The target was a DUF5615 domain-containing protein from Actinomycetota.

Target sequence: MRLLLDANLSPRGVAVKLRASGHDVLALAEAPALEGLSDPQVLELATAEERVLVTRNSRDFAPLAREWAEAQRPHAGLILIWTLDHSRFAEIVVGIERYLERWPSQKQWRGLTVAF

Starting nanobody, numbered sequentially along the chain: QVQLQESGGGLVQAGGSLRLSCAASGRTSRIGLMGWFRKAPGKEREFVAAIISRDGSIYYADSVKGRFAFSRDNAKNTVYLQMNSLKPEDTAVYYCVADDLSFLQYTNEGLYEYWGQGTQVTVSS

Backbone model:
């Protein structure tokens, strides 16, 4: 699965493990050239790259996803993490992989927003 | 892994009330989302209401908002749909639905894994 990890997710704790499972992961925390993107720009980037966006900033991205849905503008998939502290690496990885297993095709994620 | 059992359907006069129940059994600790859909004769199945387990948020279809009240009894693993001010247009088979995962497209019937058998509600004029 092609993923984009927001900067609030650990590259060593989360991105490395997802890559070991065979996912194509772009992690913003590893990309200094993408520093300073706003939340709308991050969602636009993930959508243009056909990557499922994963973020712990559910407070800001949930309203943004609603705005896109109201405008009939599908994103490429969005996984919101509400309750897990950034250091809960194993639980974050397991949660992400449960959703990716349920919808294993990139196309299935078009306009789909999920949360855990 | 989860079984859903609806009850409380029946025949009622327009303006009347009914309370539907849906009892969940099996691996209910994993339920992330529960809801109700209905199928009227000659119509597509439509969303009625949903509750997200994580924060208890409740959503309603516009056609039932203010008339129907969705509630949950966690101790009994049961959800309820209180239907007030019933209209003939509310006549349908009502289905309880659930899924292990939480998704914000709660109006999309194709995303729900668990379905009850349905209970008939008939509103006479």

All structures and effects on binding were computed with a model, and none was measured.

The F103L substitution in the binder's CDR3 was predicted to destabilize the complex relative to the starting design, which remained the reference. Binder F103 had packed against target W103, whereas the mutant could not be placed reliably on the target. Leucine may have been a poor replacement for a flat aromatic ring beside the tryptophan.

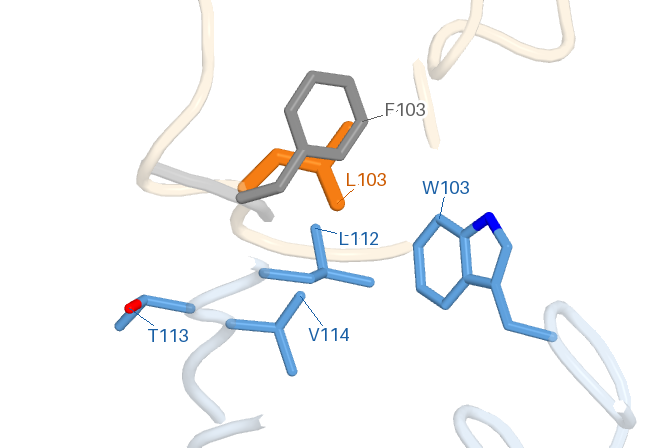
F103L near target W103, L112, T113 and V114, with the old side chain in gray, the new one in orange and target residues in blue. The close-ups each come from a single predicted structure, whose polar contacts are dashed; the description keeps to bonds found in a majority of the models.

Q105N, also in CDR3, was predicted to stabilize the complex greatly, and this mutant became the reference. Binder Q105 had hydrogen-bonded to the backbone of target G111 and T113 and packed against L112 and T113. Asparagine kept both hydrogen bonds and the L112 contact but no longer packed against T113. With no new contact to explain the gain, one possibility is that the shorter amide reached the same backbone groups with less strain or less loss of flexibility.

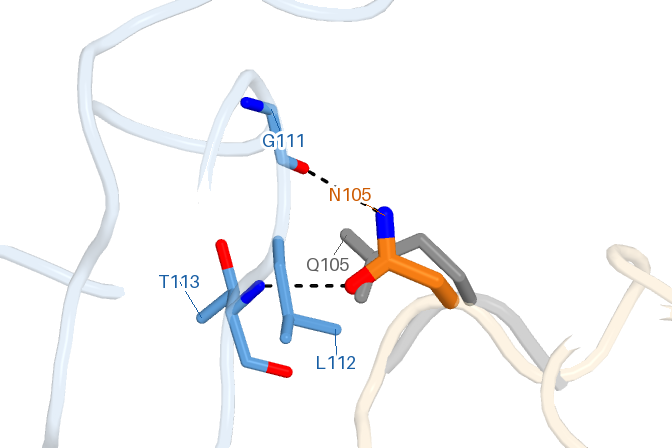
Q105N with target G111, L112 and T113.

For L101V in CDR3, the prediction was a less stable complex, so leucine was kept. It had lain against target R98, Y99 and R102, all helical, and against W103. Valine retained Y99 and W103 and picked up V114, but lost both arginines. The backbone hydrogen bond between binder S102 and target Y99 also disappeared, as did the packing of binder F103 on target W103. The longer leucine probably both covered this patch and held its neighbors in position.

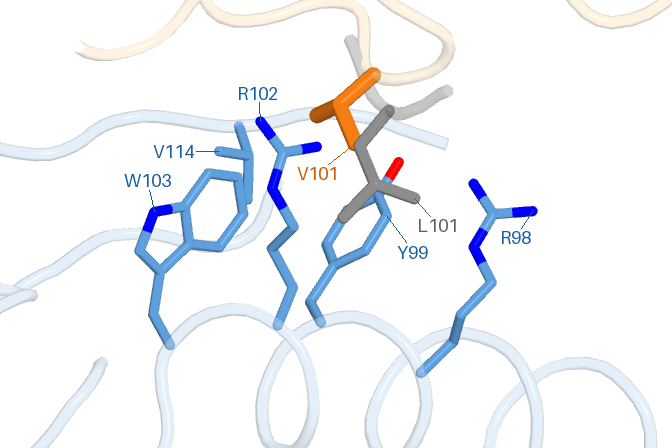
L101V with target R98, Y99, R102, W103 and V114.

G32A+D100E was predicted to stabilize the complex and was carried forward as the new reference. Binder position 32, in CDR1, had no consistent contact with the target as either glycine or alanine. In CDR3, D100 had formed a backbone hydrogen bond with target R98, while E100 only grazed that residue in this model. These contacts did not account for the improvement, and neither substitution could be credited alone.

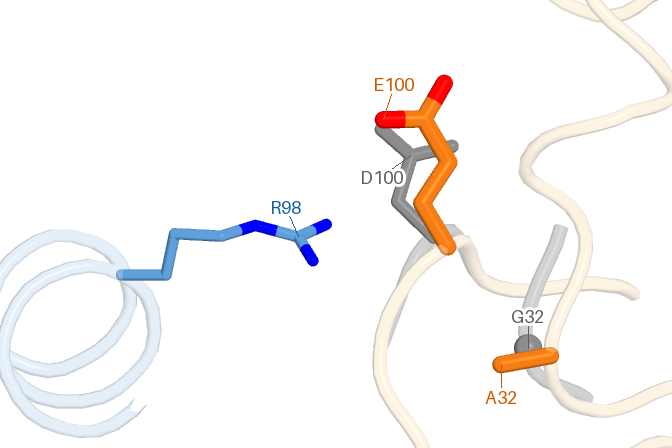
G32A+D100E with target R98.

A large destabilization was predicted for R54V+D99W, and both substitutions were discarded. Binder R54, in CDR2, had rested against target W82, and binder D99, in CDR3, had formed a salt bridge with target R102. The mutant gave no dependable binding geometry. Valine has less reach than arginine and tryptophan cannot supply a negative charge, so either change, or both, could have been responsible.

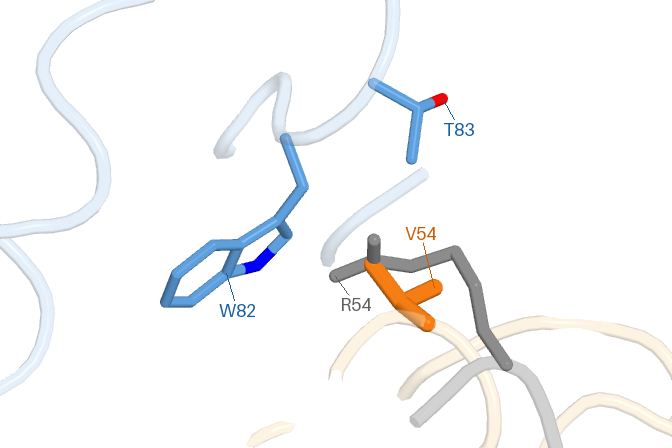
R54V with target W82 and T83.

The single substitution D99Y was also predicted to destabilize the complex severely, leaving the reference unchanged. It removed the acidic partner of target R102, and again the model could not settle on a binding mode. Altering this position was therefore sufficient for a large loss. Both aromatic replacements were consistent with a need for the salt bridge, although their bulk may also have mattered.

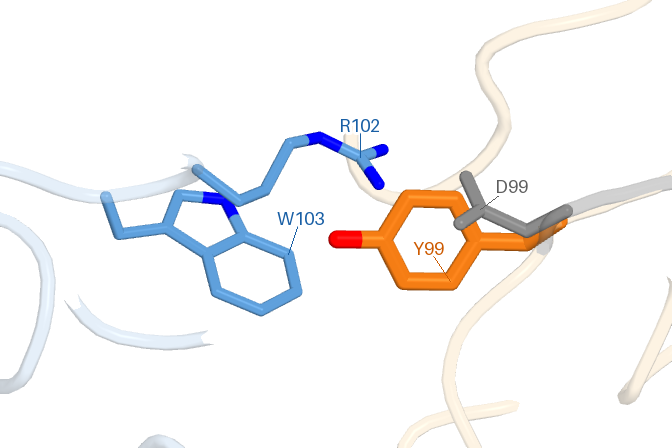
D99Y, laid onto the earlier design's pose, with target R102 and W103.

R30S in CDR1 was predicted to leave the stability of the complex about the same and was not adopted. Binder R30 had sat near target R98, placing two positive charges close together, while serine made no persistent contact. Removing the like charge brought no clear benefit, perhaps because flexible, solvent-exposed arginines repel each other only weakly.

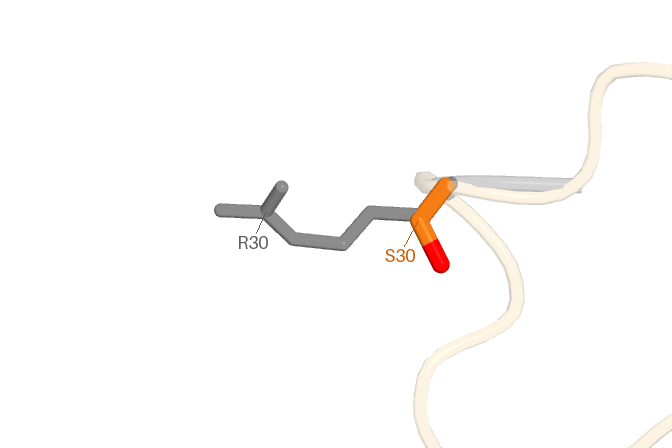
R30S, with no target residue close enough to be drawn.

With S102L in CDR3, the complex was predicted to be more stable, and the mutant took over as the reference. Binder S102 had made a backbone hydrogen bond with target Y99 and a backbone-to-backbone hydrogen bond with A115, in a target strand. Leucine preserved both and added packing against target W82 and A115. Binder L104 also gained contact with W82. The larger nonpolar side chain probably covered hydrophobic surface that serine had left open, without disturbing the backbone pairing.

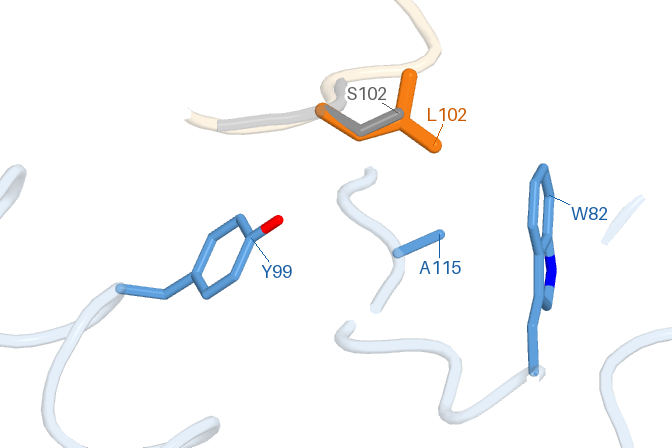
S102L with target W82, Y99 and A115.

F103Y was predicted to destabilize the complex, and phenylalanine stayed. Both rings packed against target W103, so no lost contact explained the difference. The added hydroxyl may have crowded the site or been partly buried without a hydrogen-bonding partner.

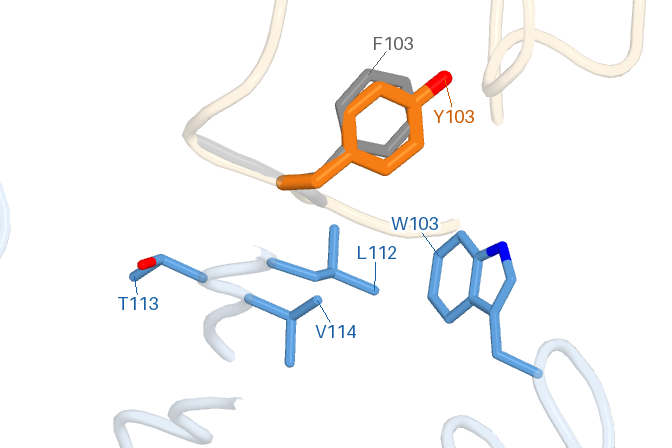
F103Y with target W103, L112, T113 and V114.

Predicted stability was essentially unaffected by T107N, which was not retained. Although binder position 107 lay in CDR3, neither threonine nor asparagine engaged the target consistently, which fitted the neutral result of exchanging one small polar residue for another.

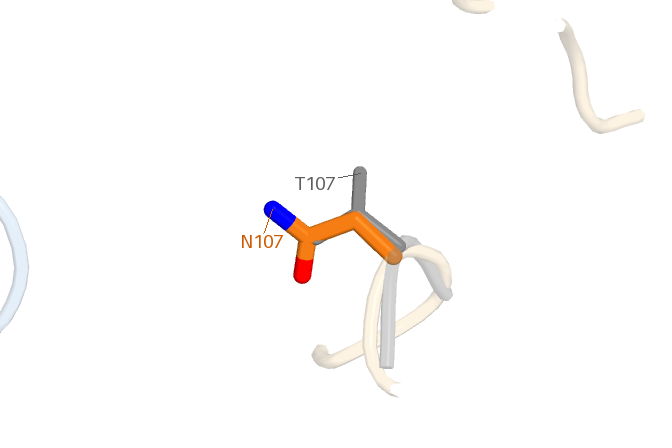
T107N, with no target residue close enough to be drawn.

I58T+E109S was predicted neither to stabilize nor to destabilize the complex appreciably, and the reference stood. Binder positions 58, in CDR2, and 109, in CDR3, lacked lasting target contacts before and after substitution. The pair removed a hydrophobic side chain and a negative charge, apparently from places the interface did not depend on.

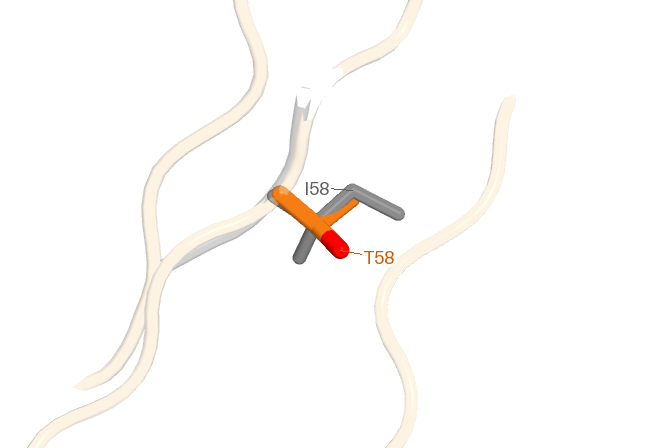
I58T from the double mutant, with no target residue close enough to be drawn.

On its own, I58T likewise made little difference to the predicted stability and was set aside. Neither side chain made regular contact with the target. This made it unlikely that the double mutant had concealed two opposing effects.

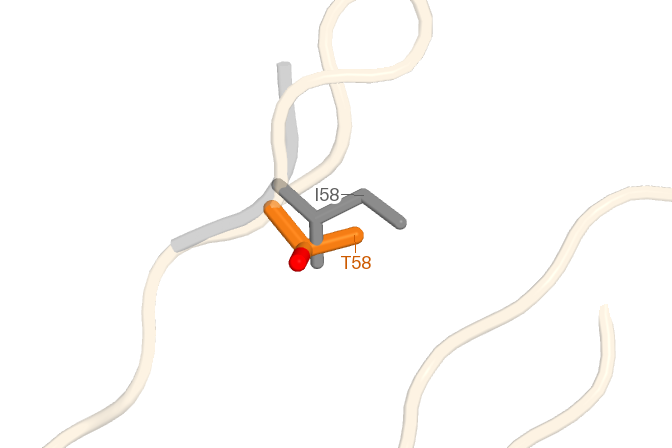
I58T alone, with no target residue close enough to be drawn.

The E100S mutant was predicted to destabilize the complex, so glutamate was retained. In the model of the current reference, binder E100 formed a backbone hydrogen bond with target R98, whereas serine made only marginal contact. A backbone bond does not require a particular side chain, but glutamate may have helped position the loop or offered general electrostatic attraction to this arginine-rich helix. The result supported E100 over serine without showing whether it had driven the earlier gain over aspartate.

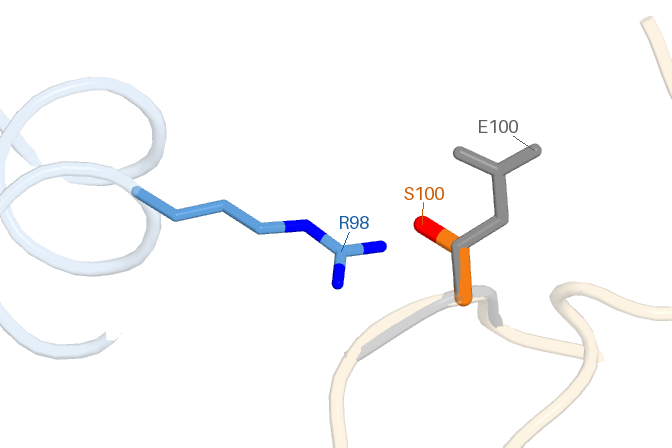
E100S with target R98.

F103L, tried again on the current reference, was predicted to destabilize the complex strongly and was rejected. This time leucine was modelled against target W103, the same partner phenylalanine had. Merely touching the tryptophan was evidently not enough, and the two leucine mutants together suggested that the ring's broad, flat surface mattered.

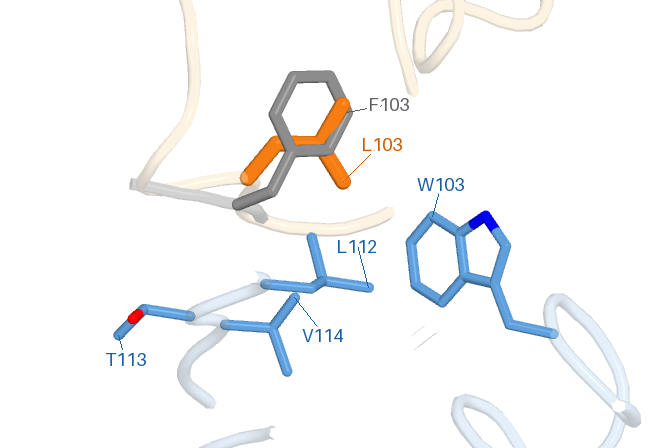
F103L in the later background, with target W103, L112, T113 and V114.

For F103W, the model predicted a much less stable complex, and the reference was kept. The binder adopted a different pose, in which its new tryptophan lay against target W82, A115 and F116 instead of target W103. The double ring was probably too large for the original site. With leucine, tyrosine and tryptophan all faring worse, the position appeared to call for the size, shape and nonpolar character of phenylalanine together.

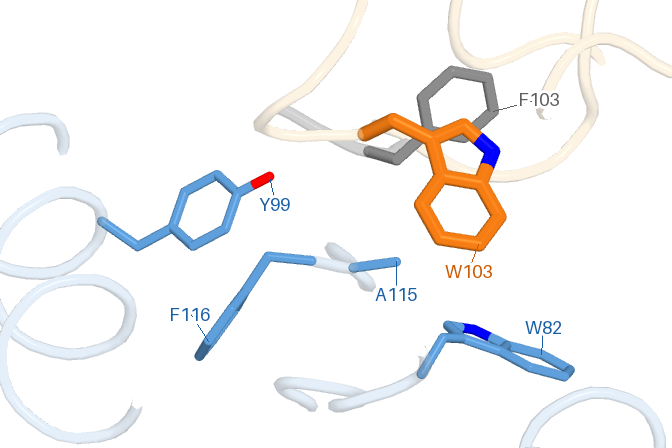
F103W, with the old binder laid onto the new pose, beside target W82, Y99, A115 and F116.

The best design overall carried G32A+D100E+S102L+Q105N. Its interface was modelled with confidence, and it was predicted to form a far more stable complex than the starting nanobody.

Final sequence: QVQLQESGGGLVQAGGSLRLSCAASGRTSRIALMGWFRKAPGKEREFVAAIISRDGSIYYADSVKGRFAFSRDNAKNTVYLQMNSLKPEDTAVYYCVADELLFLNYTNEGLYEYWGQGTQVTVSS

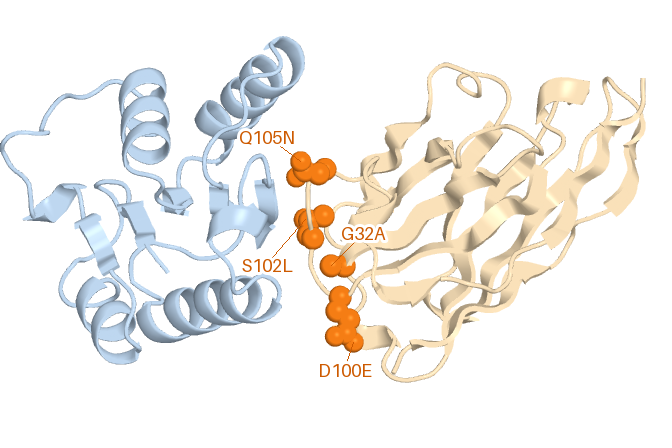
The whole final complex, with the target in pale blue, the binder in pale orange and side chains that differ from the start as orange spheres.

The predictions favored a binder whose CDR3 carried most of the interface. Along the target helix, this meant an acidic D99 facing target R102, glutamate rather than serine at position 100 near target R98, and a leucine at 101 long enough to span target R98, Y99, R102 and W103. Binder position 102 favored leucine over serine for packing on target W82 and A115, and position 103 favored phenylalanine against target W103. Binder L102 and L104 paired through their backbones with the strand at target A115 and T113, while the short amide of N105 suited the backbone of target G111 and T113. Binder I52 and R54 also packed on target W82, and binder L111 contacted target R102 and L112, though their individual contributions were not isolated.

The predictions argued against bulky aromatics at binder position 99, shortening L101 to valine, replacing E100 with serine, and any of the tested substitutes for F103. The changes tried at binder positions 30, 58, 107 and 109 offered no clear advantage.